Designing a minibinder for the ATP synthase epsilon chain

The surface to be covered lies on the epsilon chain of ATP synthase from Hyphomicrobiales. It is made mostly of beta strands, with a little loop at their ends, and it mixes nonpolar side chains with polar and charged ones. The binder is a small protein of 66 residues.

Target sequence: MADTFTFELVSPEKLMLSGAAEIVTVPAVEGDMGVLSNHAPVMTSLRPGLVSVKMADGDETEYFVKGGFADITPDAVTVLAEFAIPRGELTSEMMAGQRKAAEEAMNAEKDENRKADHQSYLDQLTHFEETHL

Starting binder sequence: SEKKRMVKDWLKKRLGWSPKRNPDKEDEPPLLQYTFFDENGKEIDLEKLSDRQLKILRVVAAILAR

The two are predicted to dock like this:
């Protein structure tokens, strides 16, 4: 028996997943981060990528997320994401739309430091497409 | 609207903050479309937030602005 914690993934469209989990891996900006029960408190931004979760009932699922963050505590993990979808439902057409929106936001940005952030984000989306689609 | 309620509830529970929409700022980025207030009703000053807190509000605002 493994210890569990509360996991929640929330997107603009729906509550994607909520329940007791044994393990969650999030695509933190500093690297993939695996979370078990009693993890020290961490709040981190997420790069576009896969959130993988093993639920207490045995379900294992993956979600593509973008524009989100993870709020990690010893007894709970909360992921809020601007975009989230089960991996099996993700298409190249959807990713092209996300990349186009990021390009438009970058081109509209006037602050050179913020523009570089947009470029980095766009590069992360492209990398994900090249490695997973 | 259900997910917006959830995000607002999460924000209130976790940070004690509540958002109010700025109707005259529909053309602005999502973060600027909202003003956030603490549990005492005082406006949250975005310039005094840590990078972490600002990123939380950016995600929250993006969800609320949809």
């Amino acid at each position: 028996m493994a210890d569990t914690f509360t996991f929640e993934l929330v997107s603009p469209e729906k509550l994607m997943l909520s329940g007791a989990a044994e393990i969650v891996t999030v695509p933190a900006v500093e690297g993939d981060m695996g979370v078990l029960s009693n993890h020290a408190p961490v709040m981190t931004s997420l790069r576009p990528g896969l959130v993988s979760v093993k639920m207490a009932d045995g379900d294992e699922t993956e979600y593509f997320v973008k524009g989100g963050f993870a709020d990690i505590t010893p007894d709970a993990v909360t992921v809020l994401a601007e975009f989230a979808i089960p991996r099996g439902e993700l298409t190249s057409e959807m990713m092209a739309g996300q990349r186009k929106a990021a390009e438009e936001a970058m081109n509209a940005e006037k602050d050179e430091n913020r523009k570089a952030d947009h470029q980095s984000y766009l590069d992360q989306l492209t990398h994900f497409e090249e490695t997973h689609l | 609207s259900e997910k917006k309620r959830m995000v607002k509830d999460w924000l209130k529970k976790r940070l004690g903050w509540s958002p109010k929409r700025n109707p005259d700022k529909e053309d602005e980025p999502p973060l600027l479309q909202y003003t956030f207030f603490d549990e005492n009703g005082k406006e949250i000053d975005l310039e005094k937030l840590s990078d972490r807190q600002l990123k939380i509000l950016r995600v929250v605002a993006a969800i609320l602005a949809r």

All the structures and changes in binding discussed here are computed predictions, and none comes from an experiment. Every mutation is made in the binder, and each variant is compared with the baseline, meaning the best design up to that point. The first baseline is the starting sequence, which the model cannot place on the target with confidence.

What happens if A62V puts a slightly larger side chain in the binder's second helix? The mutation is predicted to be neutral and is not kept. Valine adds two methyl groups, but the binder has no reliable position with either residue, so there are no contacts to compare.

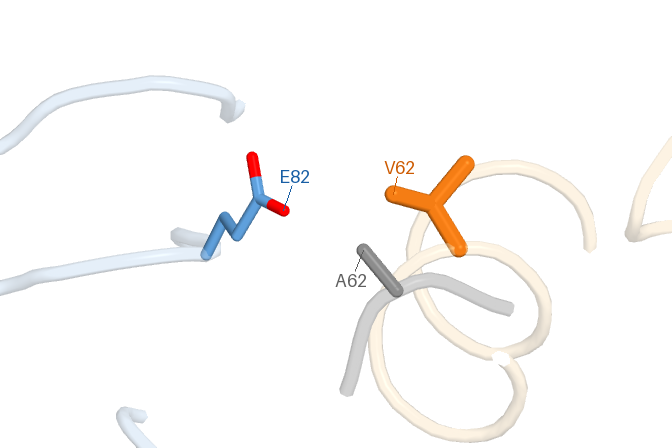
Binder mutation A62V near target E82, with the old side chain in gray, the new one in orange and target residues in blue. Here and below, any dashes link polar atoms that lie close in one sampled model; the text counts only contacts that most of the models share.

What about shortening a side chain in the same helix, with I56V? This too is computed to be neutral, and the baseline stays. The residue remains branched and nonpolar, and the binder's placement remains uncertain.

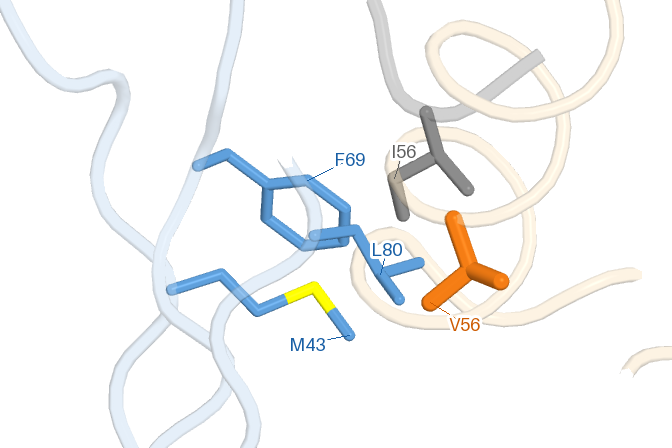
Binder mutation I56V with target M43, F69 and L80.

Does a polar ring, introduced by A62H, make a difference? It is expected neither to help nor to hurt, so alanine stays. Histidine can donate and accept hydrogen bonds, but no dependable complex emerges in which to look for them.

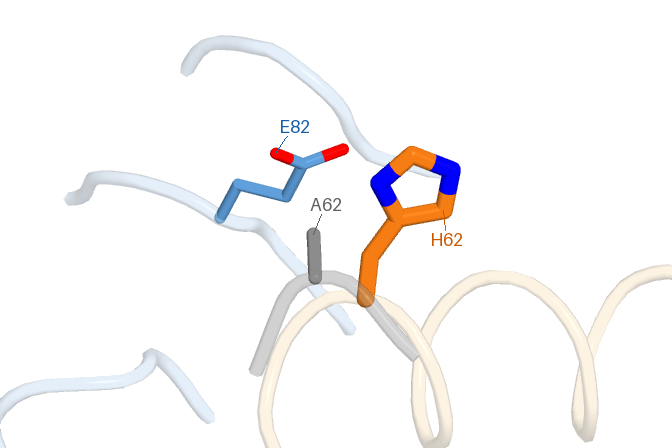
Binder mutation A62H beside target E82.

How does the first helix respond to V7W? This variant is less likely to bind, by the model, and is dropped. Tryptophan needs much more room than valine, although with neither design convincingly docked, the contacts cannot tell us whether size is the cause.

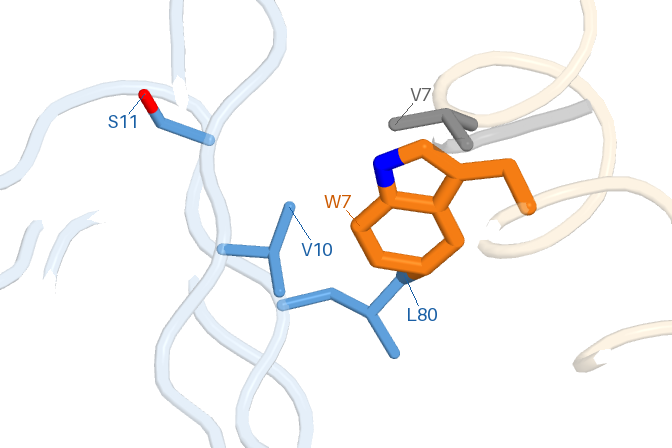
Binder mutation V7W with target V10, S11 and L80.

What if W10N and R14Y are made together in that helix? The pair is predicted to be deleterious, and neither mutation is retained. One exchanges a large aromatic ring for a small amide, and the other exchanges a positive charge for a phenol. The binding geometry is still unresolved, and we cannot divide the loss between them.

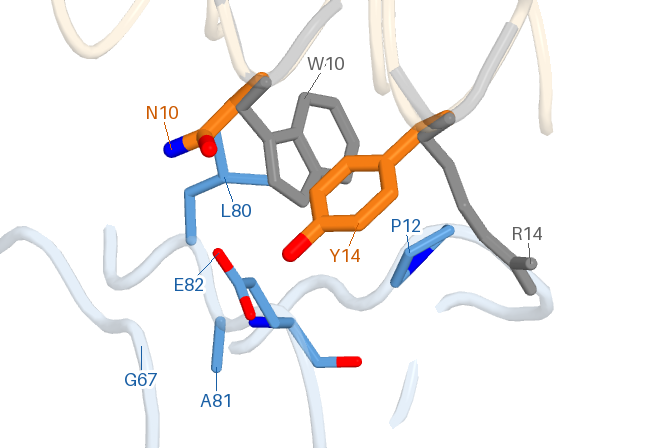
Binder mutations W10N and R14Y, with the old binder laid onto the new pose, near target P12, G67, L80, A81 and E82.

Suppose position 10 stays aromatic but becomes smaller, as in W10F? Predicted binding is about the same, and the baseline is unchanged. Exchanging indole for a phenyl ring leaves the model just as unsure where the binder belongs.

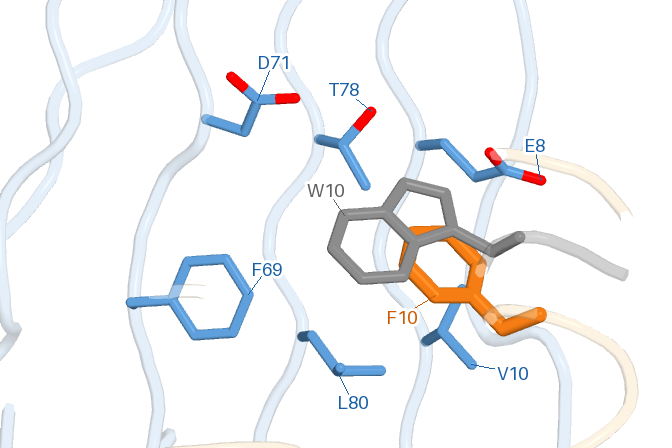
Binder mutation W10F among target E8, V10, F69, D71, T78 and L80.

And if W10N is paired with R52L in the second helix? This variant is far more likely to bind, by the model, and becomes the baseline. The binder now takes a well-defined position, in which its N10 forms a hydrogen bond with target D71 and its L52 rests against the strand bearing target M43, T44 and S45.

Leucine plausibly suits the neighborhood of a methionine better than a long, charged arginine does. Still, neither mutation has been made alone, and the earlier W10N variant also changed R14, so the gain belongs to the pair.

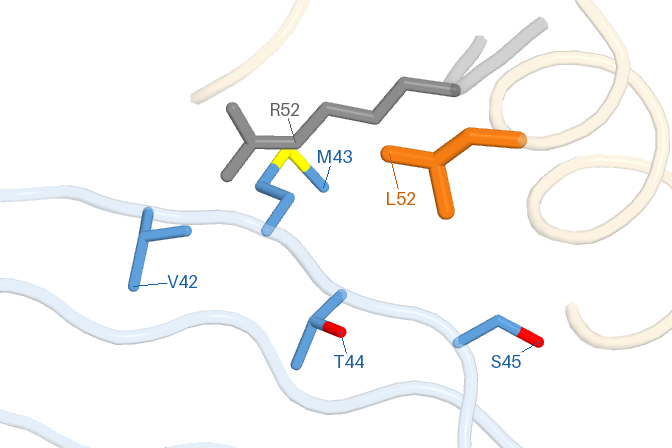
Binder mutation R52L with target V42, M43, T44 and S45.

From this baseline, what do L52I and K55Y do? Together they are expected to reduce affinity, and both are discarded. Where the binder's leucine lay along target M43, T44 and S45, isoleucine only grazes S45. Tyrosine at 55 keeps the lysine's packing against target G67 and G68 and its hydrogen bond to the G68 backbone, but touches S45 without hydrogen bonding to it. Binder V59 gains contact with target E82. The thinner packing at 52 is a possible cause, though this variant cannot separate the two mutations.

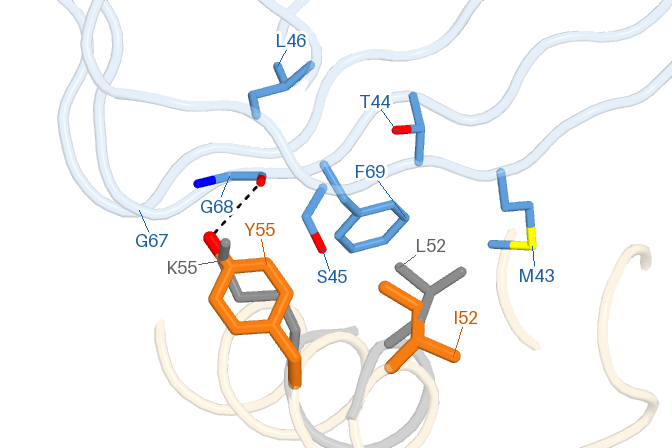
Binder mutations L52I and K55Y with target M43 through L46 and G67 through F69.

Does it matter if I56L simply moves a methyl branch? It does, for the change is computed to be unfavorable, and isoleucine stays. Both residues meet target M43 and F69, so the differences lie elsewhere. Binder L52 gains contact with target F69, but binder V7 leaves target L80, and binder K55 loses its hydrogen bond to target S45 and its contact with G67. The new shape may shift how both helices sit.

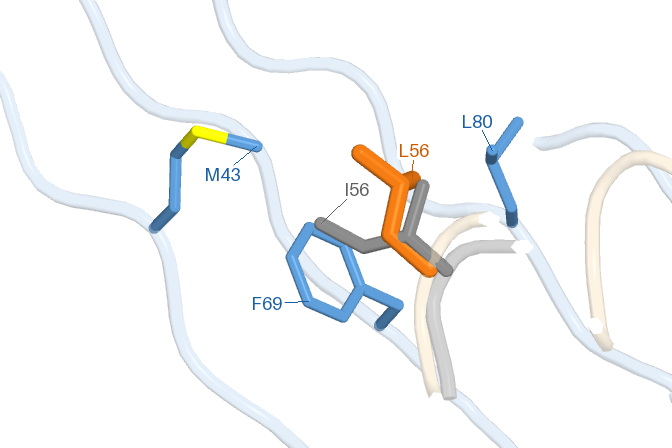
Binder mutation I56L beside target M43, F69 and L80.

What does one extra carbon do in V59I? It is predicted to be strongly deleterious and is rejected. The binder's valine sits against target F69, L80 and A81, and isoleucine reaches G68 and E82 as well. Meanwhile binder V7 parts from target L80, binder L52 from target T44, and binder K55 loses its hydrogen bond to target S45. A reasonable inference is that the larger residue props the helix out of place. A side chain can touch more of the target while the whole interface suffers.

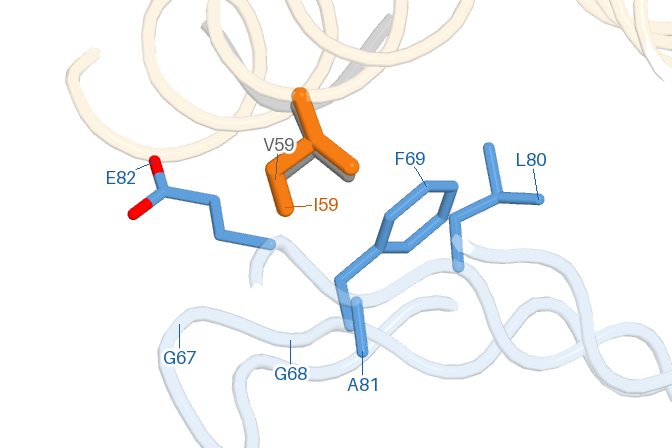
Binder mutation V59I among target G67 through F69 and L80 through E82.

Would the more flexible, polar side chain of V59Q behave differently? It is also expected to hurt greatly, so valine remains. The model can no longer settle on a position for the binder. Glutamine is longer than valine, and putting its amide against target F69, L80 and A81 would probably strip away water without supplying good hydrogen bond partners.

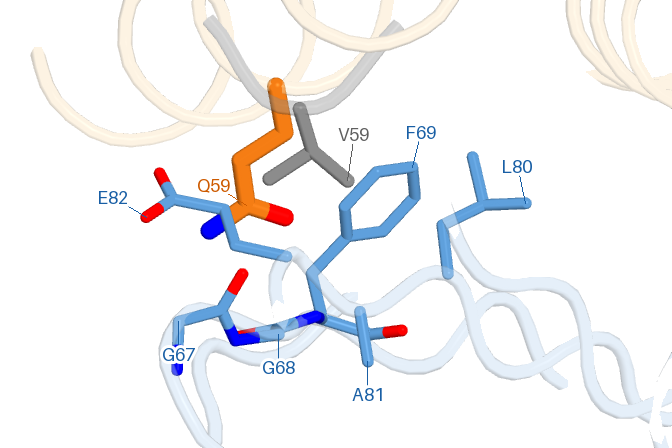
Binder mutation V59Q with target F69, L80, A81 and their neighbors.

What comes of combining I56L with R66Y at the binder's end? The combination is computed to be unfavorable and is set aside. Tyrosine lies against target P12 and E13, whereas arginine touched P12 and formed a salt bridge with E13. Leucine at 56 keeps target F69 but loses M43. Binder L52 again gains target F69, binder V7 again leaves target L80, and binder K55 loses its hydrogen bonds to target S45 and G68. Since I56L is unfavorable alone, we cannot say that the missing salt bridge costs anything.

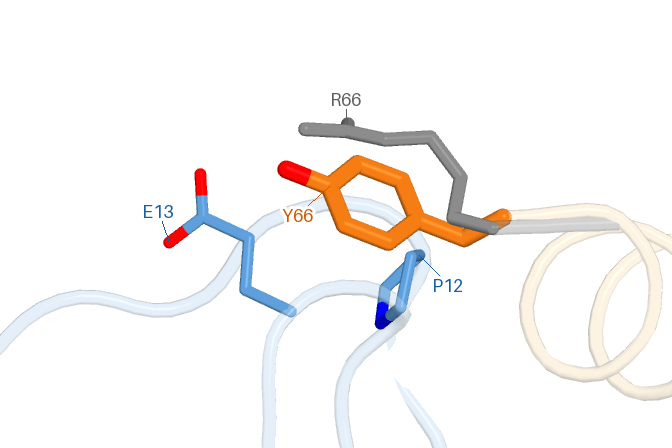
Binder mutation R66Y next to target P12 and E13.

How does L52I fare by itself? It is expected to reduce affinity, and leucine is retained. Isoleucine still meets target T44 and S45 but no longer reaches M43, and binder K55 loses its hydrogen bond to S45. Leucine branches farther from the backbone, which may put its bulk where the methionine can meet it. This mutation could therefore account for the earlier loss alongside K55Y, leaving that tyrosine's own effect unknown.

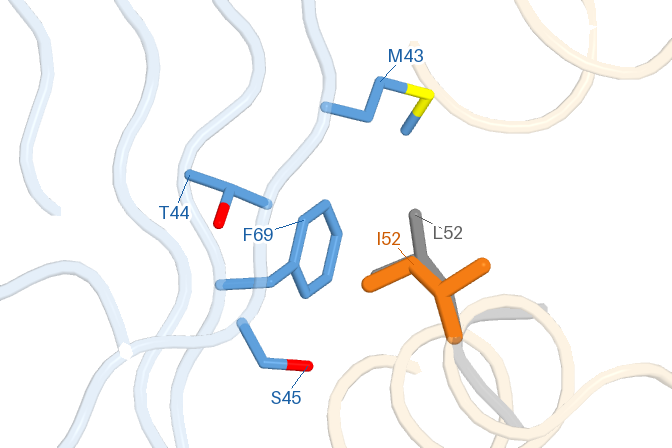
Binder mutation L52I with target M43, T44, S45 and F69.

What if I63F places an aromatic ring late in the second helix? The variant is far less likely to bind, by the model, and is not pursued. The binder's isoleucine nestles among target V10, S11, P12 and L80, but with phenylalanine there is no trustworthy docking at all. The rigid ring is presumably too large, or the wrong shape, for that space.

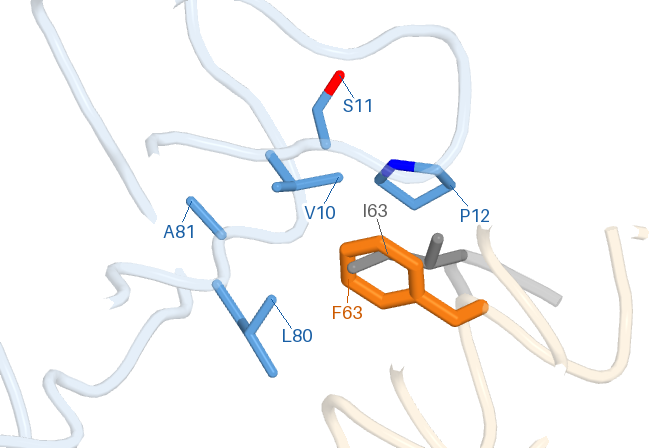
Binder mutation I63F among target V10, S11, P12, L80 and A81.

Back in the first helix, what is the effect of M6I? It is predicted to be beneficial and joins the baseline. Isoleucine touches the same target residues as methionine, namely E8, V10 and L15, while binder L52 loses contact with target T44. The contacts do not explain the gain. Perhaps the less flexible side chain gives up less freedom when it settles on this patch.

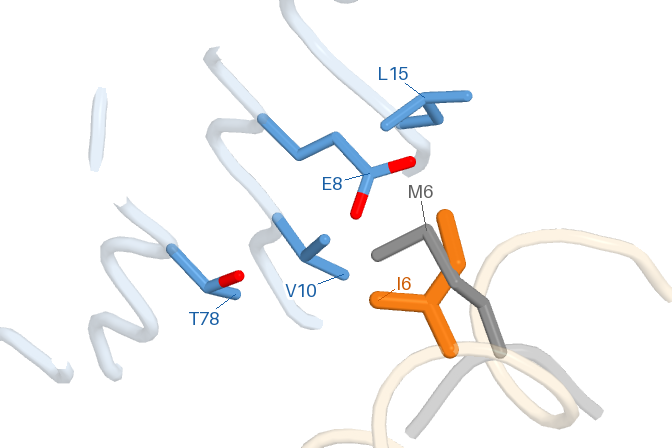
Binder mutation M6I with target E8, V10, L15 and T78.

What happens when V59S and I63V shrink two side chains at once? The pair is expected to hurt, and the baseline stands. Serine at 59 keeps target F69 and L80 but loses A81, while valine at 63 keeps only target V10, giving up S11, P12 and L80. Binder R14 gains target T73, but binder K3, I6 and K55 lose packing against target P12, V10 and G67, respectively. The smaller residues probably leave nonpolar surface poorly covered, although their separate shares are unknown.

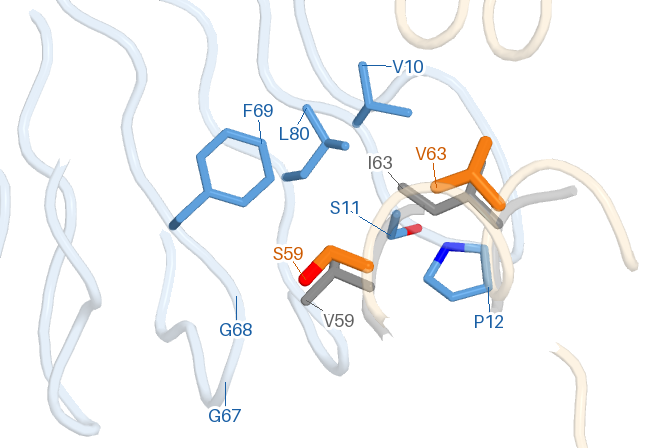
Binder mutations V59S and I63V with target V10 through P12, G67 through F69, and L80.

How about exchanging a long, charged residue for a short, neutral one with K55T? The mutation is expected to enhance affinity and is carried forward. In the baseline, the lysine hydrogen bonds to the backbone of target L46 and G68 and lies against G67 and G68. Threonine only brushes target S45 and G68, while binder L52 regains target T44. One reading is that the lysine's hydrogen bonds do not repay the cost of immobilizing it and partly burying its charge. A shorter residue may also let binder L52 settle closer.

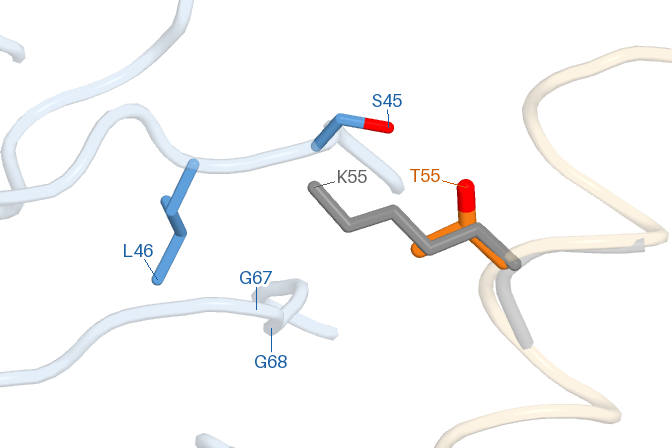
Binder mutation K55T near target S45, L46, G67 and G68.

What if N10L replaces an amide with a hydrocarbon of similar size? This is computed to be favorable and enters the baseline. The asparagine's hydrogen bond to target D71 gives way to leucine packing against target F69, D71 and T78. Covering the aromatic ring and the threonine probably outweighs a hydrogen bond that water could also supply. The gain comes even though binder E2 now lies near the similarly charged target E8.

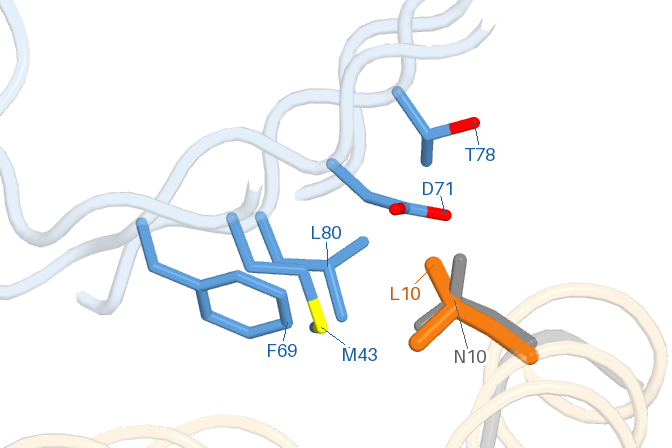
Binder mutation N10L among target M43, F69, D71, T78 and L80.

With target D71 so close, how does L10R do? It is predicted to be deleterious, so leucine stays. Arginine forms a salt bridge with D71 and both touches and hydrogen bonds to target T78, but contact with target F69 disappears. Binder E2 also moves away from target E8 and L15. As with asparagine, polar bonds at this position seem to be worth less than leucine's packing against F69.

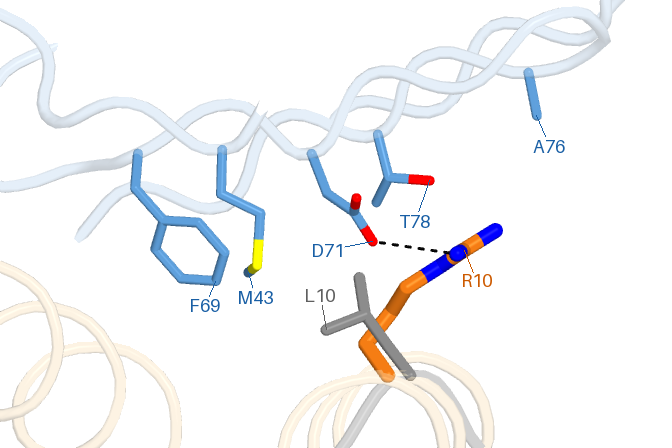
Binder mutation L10R with target M43, F69, D71, A76 and T78.

The best design overall carries M6I, W10L (reached by way of asparagine), R52L and K55T. It is far more likely to bind than the starting design, by the model, and its interface is predicted with confidence.

Final binder sequence: SEKKRIVKDLLKKRLGWSPKRNPDKEDEPPLLQYTFFDENGKEIDLEKLSDLQLTILRVVAAILAR

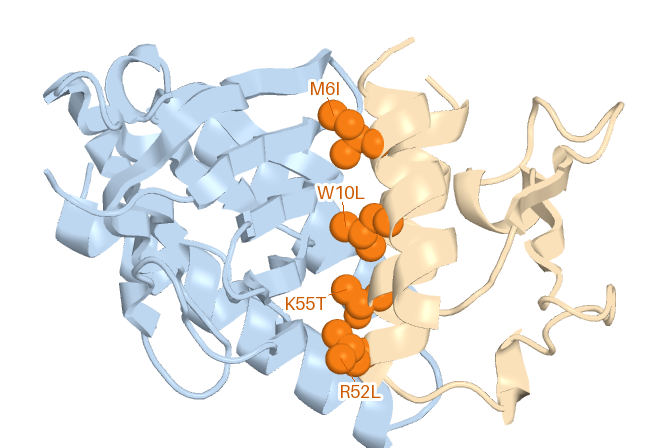
The whole final complex, with the target in pale blue, the binder in pale orange and the side chains that differ from the start as orange spheres.

So what does this target want from a binder? The predictions favor two helices that lay medium-sized aliphatic side chains across target V10, M43, F69 and L80. On the first helix, they favor isoleucine at 6 against target E8, V10 and L15, and leucine at 10 against target F69, D71 and T78, with binder V7 touching target L80. On the second, they favor leucine at 52 along target M43 through S45, isoleucine at 56 against target M43 and F69, valine at 59 against target F69 and L80 through E82, and isoleucine at 63 against target V10 through P12 and L80.

Polar contacts border this core, including a hydrogen bond from binder K3 to the backbone of target P12 and a salt bridge from binder R14 to target D71, though no variant isolates their value. At binder position 55, the model prefers a short threonine to a lysine that makes more contacts.

The predictions argue most strongly against a larger side chain at binder position 59 and an aromatic ring at 63. They also disfavor shrinking those two together, interchanging leucine and isoleucine at 52 or 56, and giving up the nonpolar packing at 10 for a hydrogen bond or salt bridge.